Redesigning a three-helix minibinder against Opisthorchiidae profilin

The target is a profilin from Opisthorchiidae, possibly one domain of it: MSDAWTQQCQQYLTKYPALKCLAITSLDGTIYGNSDATEFPLDQAFMKQVFASMKGDPASSIPLAGEKYMCLRSSPDCWLGRKEKKAIFVYPCRTIAVVGLSQDTESANNTSNGSDSVARLAELYMKSNY
The starting design is a 75-residue minibinder: SNLTRAEWKEKFEADTEELSGRSLAKPARLGVRSAAGQRVTDRFIEFYDQLYNHYDAGDMASYDRVLAEAQRLVQ
Structures and binding outcomes here were all computed, and none was measured.

Trial 1 made three substitutions in the starting design: Lys9 to Arg, Gln38 to Asn and Thr41 to Leu. Lys9, on helix 1, sat near the target's Lys83, which has the same charge. On helix 2, Gln38 made slight contact with the target's Arg73, and Thr41 lay against the same arginine. The variant was less likely to bind, by the model, so the starting design remained the best design so far. No reliable placement was predicted, so there are no new contacts to read. One possible reason is that Leu41 offered the charged Arg73 only a greasy surface.

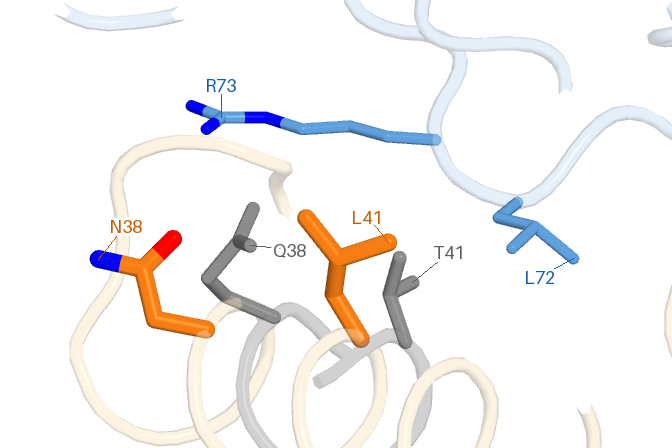
Thr41 to Leu and Gln38 to Asn near target residues Leu72 and Arg73, with the variant laid onto the earlier design's pose; the old side chains are gray, the new ones orange and the target's residues blue. Each close-up shows one of several predicted models, with close polar atoms joined by dashes; the text goes by what most predictions agree on, which may be fewer bonds.

Trial 2 combined Glu17 to Leu, Leu24 to Ala and Arg33 to Lys. Glu17, on helix 1, formed a salt bridge with the target's Lys68, hydrogen-bonded to Ser61 and touched Ser61 and Met70. Leu24, further along that helix, rested on Pro58 and Cys71. Arg33, in the loop after it, had no lasting contact. By the model, this version was far less likely to bind, and none of it was kept. Its position on the target could not be predicted with confidence. Leu17 cannot pair with Lys68, and Ala24 is smaller than leucine; either loss may have mattered, and the trial does not separate them.

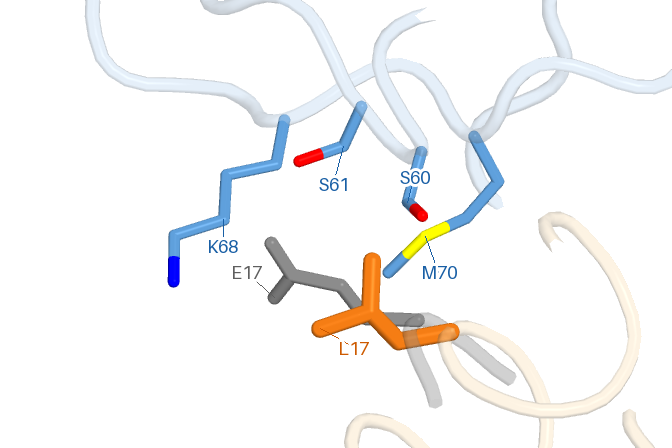
Glu17 to Leu, with target residues Ser60, Ser61, Lys68 and Met70.

Trial 3 paired Arg33 to Lys with Gln38 to Ser. In the best design so far, still the starting one, Arg33 had no lasting contact and Gln38 only grazed the target's Arg73. The model saw no real change in the likelihood of binding, and the design was left as it was. Lys33 also stayed free of the target, while Ser38 lightly touched Asp116. Elsewhere, the binder's Ile45 reached Thr111 and its Asn53 hydrogen-bonded to Lys85. The small effect is plausible, since neither original side chain held much of the interface.

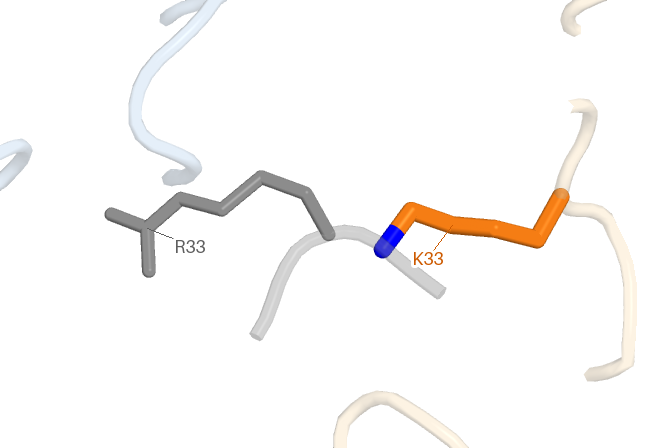
Arg33 to Lys, with the old binder laid onto the new pose; no target residue is close enough to be drawn.

Trial 4 changed two helix 2 residues that face the target: Ile45 to Leu and Asp49 to Gly. Ile45 sat against Leu72, and Asp49 made a salt bridge with Arg82. The pair was less likely to bind, by the model, so both original residues stayed. Leu45 touched Leu72 and also Leu80, but Gly49 touched nothing. On helix 1, Glu17 lost its hydrogen bond to Ser61 and Ser20 lost its contact with Ser60. The missing charge opposite Arg82 is a likely part of the cost, though the two substitutions were not tested apart.

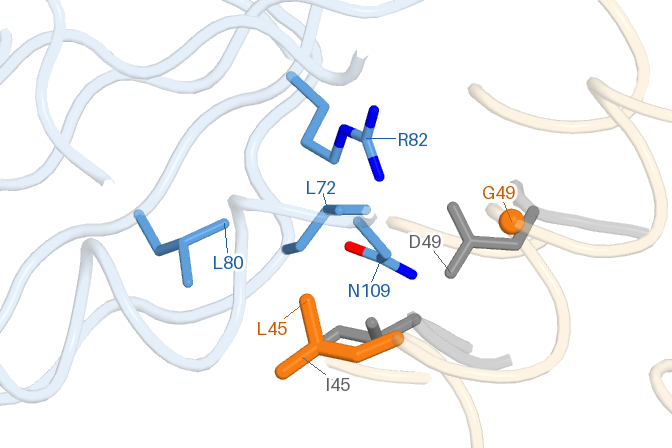
Ile45 to Leu and Asp49 to Gly, with target residues Leu72, Leu80, Arg82 and Asn109.

Trial 5 tested Ile45 to Phe together with Tyr48 to Asp. Ile45 again started against the target's Leu72. Tyr48, one helical turn or so further on, touched Met70, Leu72, Arg82 and Glu84, and its side chain hydrogen-bonded to the backbone of Glu84. The model rated the result far less likely to bind, and the best design so far did not change. No dependable pose came out. Asp48 would give up the broad aromatic surface and bring a negative charge towards Glu84, which may explain much of the drop, but Phe45 could also have contributed.

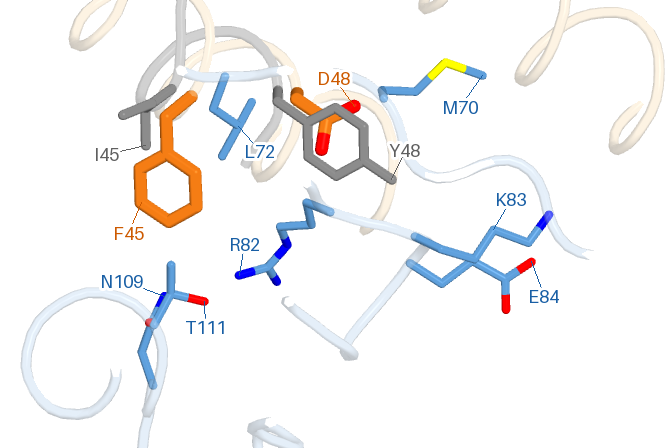
Tyr48 to Asp and Ile45 to Phe, with target residues Met70, Leu72, Arg82, Lys83, Glu84, Asn109 and Thr111.

Trial 6 brought in three aromatic residues: Glu17 to Phe, Asp49 to Trp and Tyr55 to Trp. Glu17 held Lys68 and Ser61 and touched Met70, Asp49 held Arg82, and Tyr55, near the end of helix 2, made slight contact with Glu84. This variant was, by the model, far less likely to bind, and it was dropped. Again the predicted placement was too uncertain to give contacts. Two acidic partners of basic target residues had been removed at once, a plausible reason for the loss, although the bulk of the new rings may also have played a part.

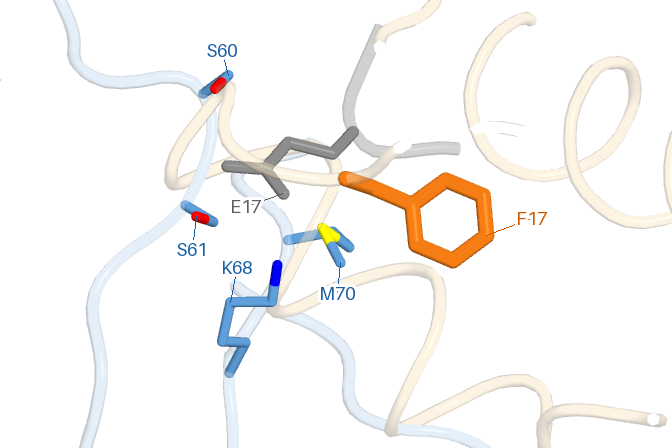
Glu17 to Phe, with target residues Ser60, Ser61, Lys68 and Met70 and the variant laid onto the earlier design's pose.

Trial 7 joined Gln38 to Asp with Met60 to Ile. Gln38 only brushed the target's Arg73, and Met60, on helix 3, had no lasting contact. The combination was more likely to bind, by the model, and both substitutions were carried forward. Asp38 now formed a salt bridge with Arg73, while the binder's own Arg33 came near that arginine, placing two positive charges close together. Ile60 still did not touch the target. The new charge pairing may have helped, but a contribution from Ile60 cannot be excluded.

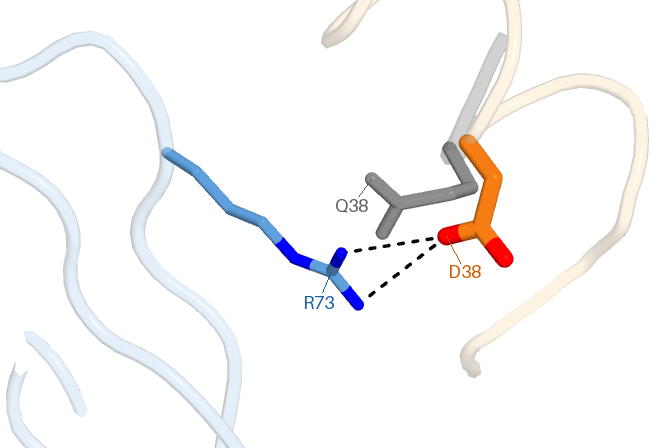
Gln38 to Asp beside the target's Arg73, with the old binder laid onto the new pose.

Trial 8 was a single substitution, Ser23 to Ala, on helix 1 of the design carrying Asp38 and Ile60. Ser23 had no lasting contact with the target. Binding was about as likely as before, by the model, and Ser23 was retained. Ala23 made no contact either, though the binder's Asp49 gained a hydrogen bond to the target's Asn109. A small change at a position away from the target would be expected to matter little.

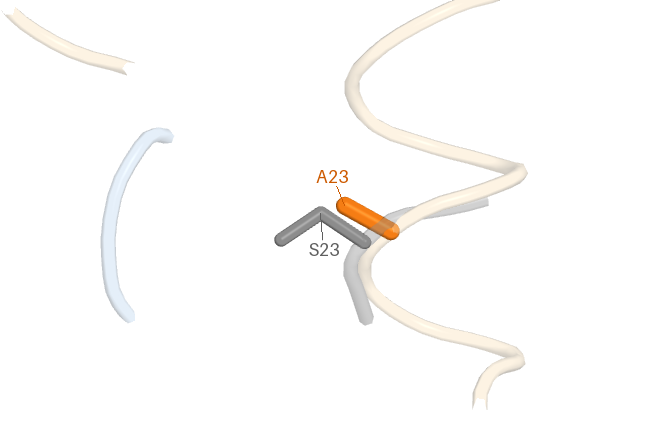
Ser23 to Ala; no target residue is close enough to be drawn.

Trial 9 made three substitutions on helix 2: Ala35 to Pro, Asp38 to Glu and Asn53 to Arg. Ala35 did not contact the target, Asp38 was paired with Arg73, and Asn53 lightly touched Lys85. The new version was more likely to bind, by the model, and all three substitutions joined the best design so far. Glu38 kept the salt bridge with Arg73, as its unchanged charge would allow, while Pro35 and Arg53 had no lasting contact. Elsewhere, the binder's Glu17 touched Ser61, Leu24 touched Arg73 and Val32 touched Ser75. The contacts do not show which substitution brought the gain.

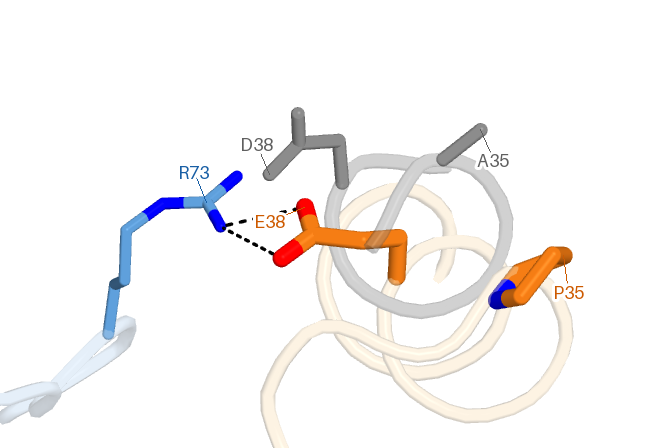
Asp38 to Glu and Ala35 to Pro, with the target's Arg73.

Trial 10 put Ser20 to Thr on helix 1 and Ile45 to Tyr on helix 2. The side chain of Ser20 hydrogen-bonded to the backbone of the target's Ser60 and Cys71, and Ile45 now lay against both Leu72 and Leu80. Together the substitutions made binding far less likely, by the model, and neither was adopted. Thr20 still touched Ser60 and Cys71 but without the hydrogen bonds. Tyr45 met Thr111 instead of the two leucines. Contacts from the binder's Glu13 to Met70, Glu17 to Ser61 and Leu24 to Arg73 also disappeared. Tyrosine is larger and more polar than isoleucine, which may suit the leucine patch poorly.

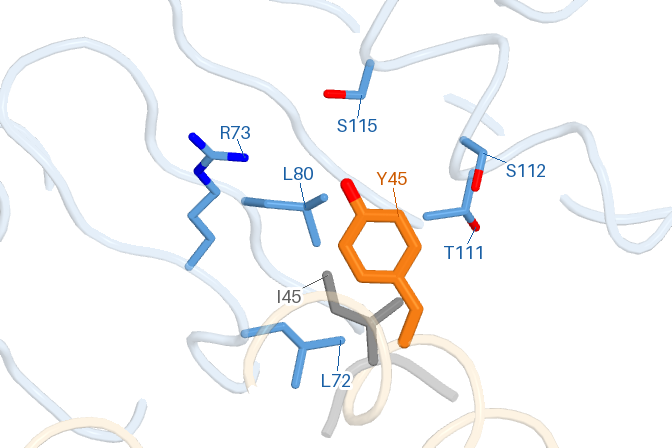
Ile45 to Tyr, with target residues Leu72, Arg73, Leu80, Thr111, Ser112 and Ser115.

Trial 11 altered three acidic residues: Glu17 to Ile, Asp42 to Asn and Asp49 to Glu. Glu17 was bound to Lys68, Ser60 and Ser61 and touched Met70. Asp42 formed a salt bridge with Arg73. Asp49 did the same with Arg82 and hydrogen-bonded to Asn109, though it also lay near the like-charged Asp104. The outcome was far less likely binding, by the model, so all three acids were restored. Ile17 kept only Met70, and Asn42 had a hydrogen bond to Arg73 in place of the salt bridge. Glu49 kept both Arg82 and Asn109. The binder's Glu13 lost Met70, and Tyr48 lost its packing against Glu84. Losing the charge opposite Lys68 is a likely contributor, but not an isolated one.

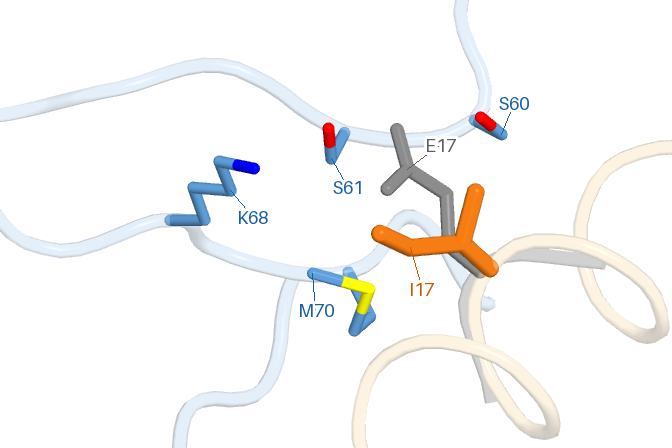
Glu17 to Ile, with target residues Ser60, Ser61, Lys68 and Met70.

Trial 12 made one substitution, Pro27 to Val, near the end of helix 1. Pro27 had no lasting contact with the target. The variant was far more likely to bind, by the model, and Val27 was carried forward. Val27 did not touch the target either. Nearby, the binder's Arg33 gained contact with Pro76, while Leu24 lost its contact with Arg73. These shifts hardly account for so large an effect. Proline fits poorly within most helices, so removing it may have steadied the binder itself, but the contacts cannot confirm that.

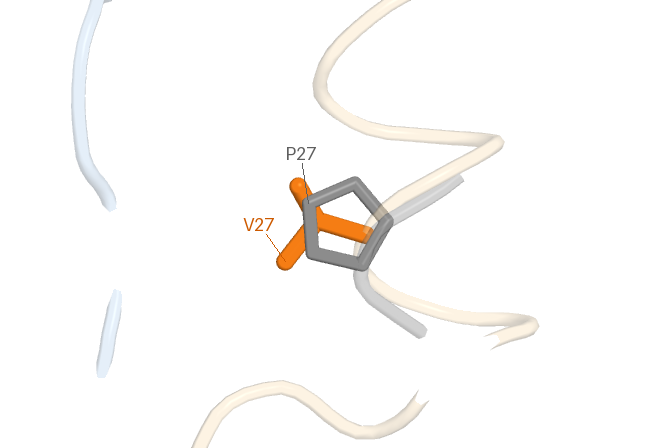
Pro27 to Val; no target residue is close enough to be drawn.

Trial 13 combined Gly21 to Ala, Arg33 to Gln and Glu38 to Gln. Gly21 grazed the target's Ser60. Arg33 lay against Pro76 and formed a salt bridge with Asp77, while Glu38 held Arg73 in another. By the model, binding was neither more nor less likely to any meaningful degree, and the three original residues stayed. Ala21 still grazed Ser60, Gln33 made only slight contact with Pro76 and Asp77, and Gln38 lost touch with the target. Two salt bridges had gone at no clear predicted cost, so these outer charge pairs may add little, unless Ala21 made up for them.

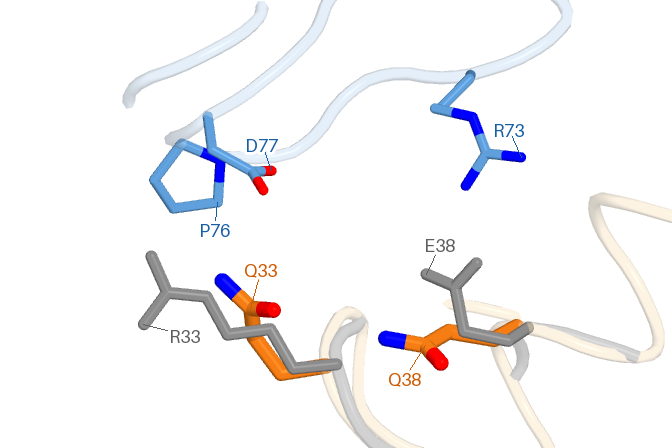
Arg33 to Gln and Glu38 to Gln, with target residues Arg73, Pro76 and Asp77.

Trial 14 replaced two tyrosines near the end of helix 2: Tyr52 to Ile and Tyr55 to Leu. Tyr52 lay across Glu84 and Lys85, and Tyr55 just reached Glu84. The model again found binding about equally likely, and the tyrosines were kept. Ile52 still touched Glu84 but not Lys85, and Leu55 had no lasting contact. The binder's Tyr48 also left Met70. In return, Phe12 met Glu84, Glu13 met Lys68, and Asp56 formed a salt bridge with Lys85. These gains may have offset the losses.

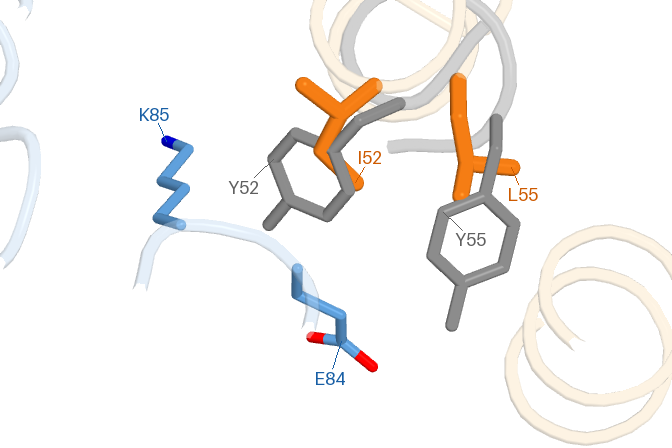
Tyr52 to Ile and Tyr55 to Leu, with target residues Glu84 and Lys85.

Trial 15 tested Glu13 to Ile, Val32 to Leu and Tyr48 to Val. Glu13, on helix 1, formed a salt bridge with the target's Lys83 and touched Met70, with the like-charged Glu84 close by. Val32, in the loop, rested on Ser75. Tyr48 kept its wide contact with Met70, Leu72, Arg82 and Glu84 and its bond to the Glu84 backbone. The trio was far less likely to bind, by the model, and was discarded. Ile13 had no lasting contact, Leu32 grazed Ser74, and Val48 held only Leu72. The binder's Thr16 and Ser20 moved onto Met70 as Glu17 left it. The loss of both a charge partner and an aromatic side chain probably hurt, in unknown proportion.

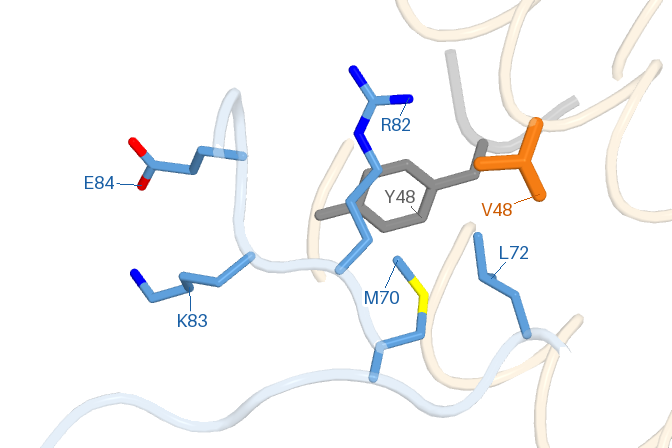
Tyr48 to Val, with target residues Met70, Leu72, Arg82, Lys83 and Glu84.

Trial 16 changed neighbors on helix 1: Trp8 to Leu and Lys9 to Glu. Trp8 had no lasting contact with the target. Lys9 formed a salt bridge with Glu84 but also sat near Lys83. There was no meaningful shift in the likelihood of binding, by the model, and the best design so far stood. Leu8 remained clear of the target, and Glu9 now lay near the like-charged Glu84. The binder's Glu13 gained contact with Lys68 and moved away from Glu84, while Tyr55 gained a hydrogen bond to Glu84. With both charges nearby on the target, either sign at position 9 meets one friendly and one unfriendly neighbor, which may be why the reversal was tolerated.

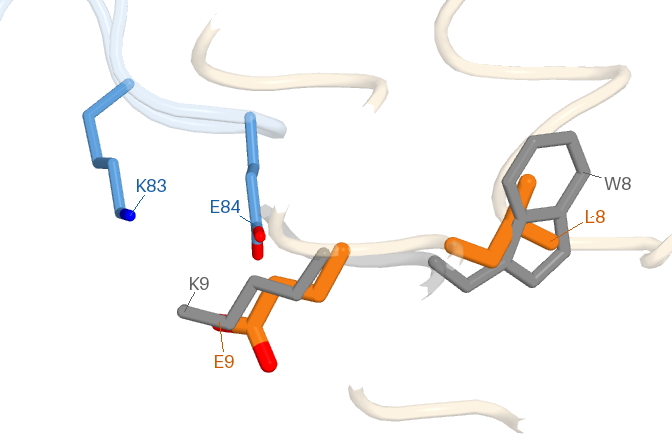
Lys9 to Glu and Trp8 to Leu, with target residues Lys83 and Glu84.

Trial 17 paired Glu13 to Ile with Tyr52 to Lys. Glu13 held Lys83 and touched Met70; Tyr52 covered Glu84 and Lys85. The variant was far less likely to bind, by the model, and neither substitution was kept. Ile13 only skimmed Met70, and Lys52 touched Glu84 but no longer Lys85. The binder's Tyr48 lost its contact and hydrogen bond with Glu84, and Glu17 lost its contact with Ser61, while Thr16 and Ser20 moved onto Met70. Removing the acid opposite Lys83 may have been costly, and a lysine near Lys85 could have added repulsion.

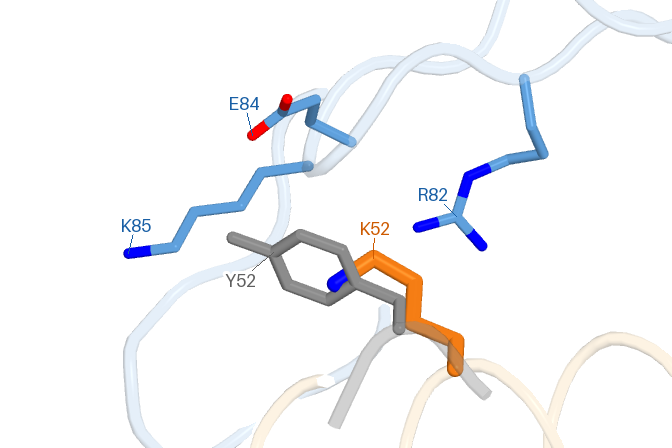
Tyr52 to Lys, with target residues Arg82, Glu84 and Lys85.

Trial 18 made three substitutions on helix 2: Phe44 to Val, Tyr52 to Phe and Arg53 to Glu. Phe44 touched the target's Leu72, Tyr52 covered Glu84 and Lys85, and Arg53 had no lasting contact. Binding stayed about as likely, by the model, and the earlier residues were retained. Val44 made only slight contact with Leu72, Phe52 kept both of tyrosine's neighbors, and Glu53 still touched nothing. Phenylalanine keeps the aromatic ring, which probably explains why the contacts at position 52 survived.

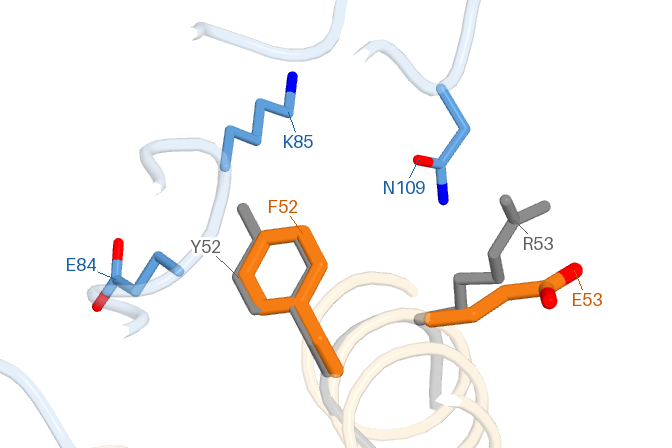
Tyr52 to Phe and Arg53 to Glu, with target residues Glu84, Lys85 and Asn109.

Trial 19 combined Phe12 to Val, Val32 to Glu and Glu38 to Ala. Phe12 slightly touched the target's Glu84, Val32 rested on Ser75, and Glu38 formed its salt bridge with Arg73. This version was less likely to bind, by the model, and was not carried forward. Val12 and Ala38 had no lasting contact, and Glu32 only skimmed Ser74, Ser75 and Pro76. The binder's Tyr48 lost contact with Glu84, and Tyr52 lost Lys85. Several modest losses may have added up, but no single one can be blamed.

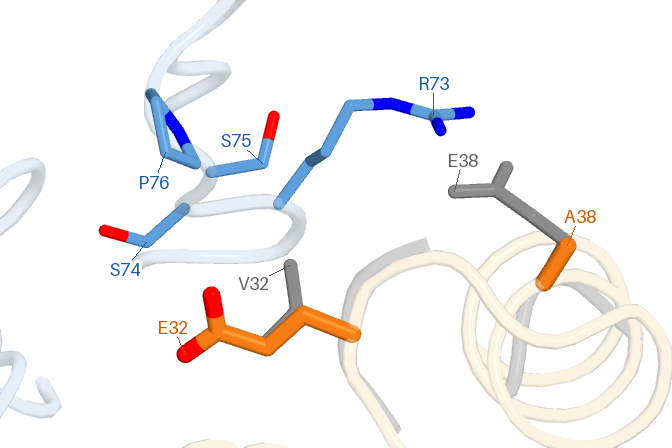
Val32 to Glu and Glu38 to Ala, with target residues Arg73, Ser74, Ser75 and Pro76.

The best design overall is therefore the one reached in trial 12. It differs from the start by Pro27 to Val, Ala35 to Pro, Gln38 to Glu, Asn53 to Arg and Met60 to Ile, and is far more likely to bind than the start, by the model: SNLTRAEWKEKFEADTEELSGRSLAKVARLGVRSPAGERVTDRFIEFYDQLYRHYDAGDIASYDRVLAEAQRLVQ

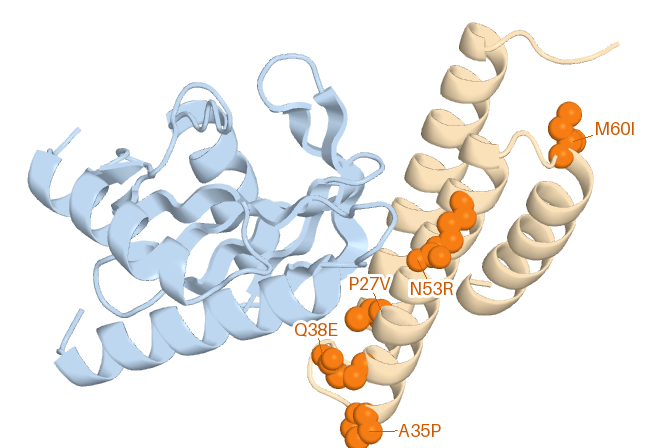
The whole final complex, with the target pale blue, the binder pale orange and the side chains that differ from the start shown as orange spheres.

What this profilin wants from a binder, as far as the predictions show, is acidic side chains around a greasy center. On helix 1, they favor glutamate at positions 13 and 17, facing the target's Lys83 and Lys68. Every greasy replacement there came in a trial with a large predicted loss, though always with other substitutions. Ser20 and Leu24 also belong to this face: a small hydroxyl side chain that bonds to the backbone of Ser60 and Cys71, and a greasy one against Pro58 and Cys71. Each was changed only once, in company, so their importance is less certain.

On helix 2, the predictions favor isoleucine at 45 against Leu72 and Leu80, and tyrosine at 48, which spans Met70, Leu72, Arg82 and Glu84. Leucine, phenylalanine and tyrosine at 45 all came in losing trials, as did aspartate and valine at 48, but never alone. An acid at 49 suits Arg82; glutamate kept that pairing, yet its trial lost for reasons that cannot be assigned.

The edges look more forgiving. An acid at 38 can pair with Arg73 and came with gains, but glutamine there, in a later combination, cost nothing clear. Position 52 accepted isoleucine or phenylalanine, whereas lysine appeared in a trial with a large loss. Position 9 accepted either charge in the combinations tried. The clearest single result lies off the interface: valine in place of proline at 27 brought a large predicted gain without touching the target. The predictions therefore favor keeping the acids opposite Lys68, Lys83 and Arg82, keeping the greasy and aromatic center intact, avoiding greasy replacements for the helix 1 glutamates, and giving attention to the binder's own framework as well as its contacts.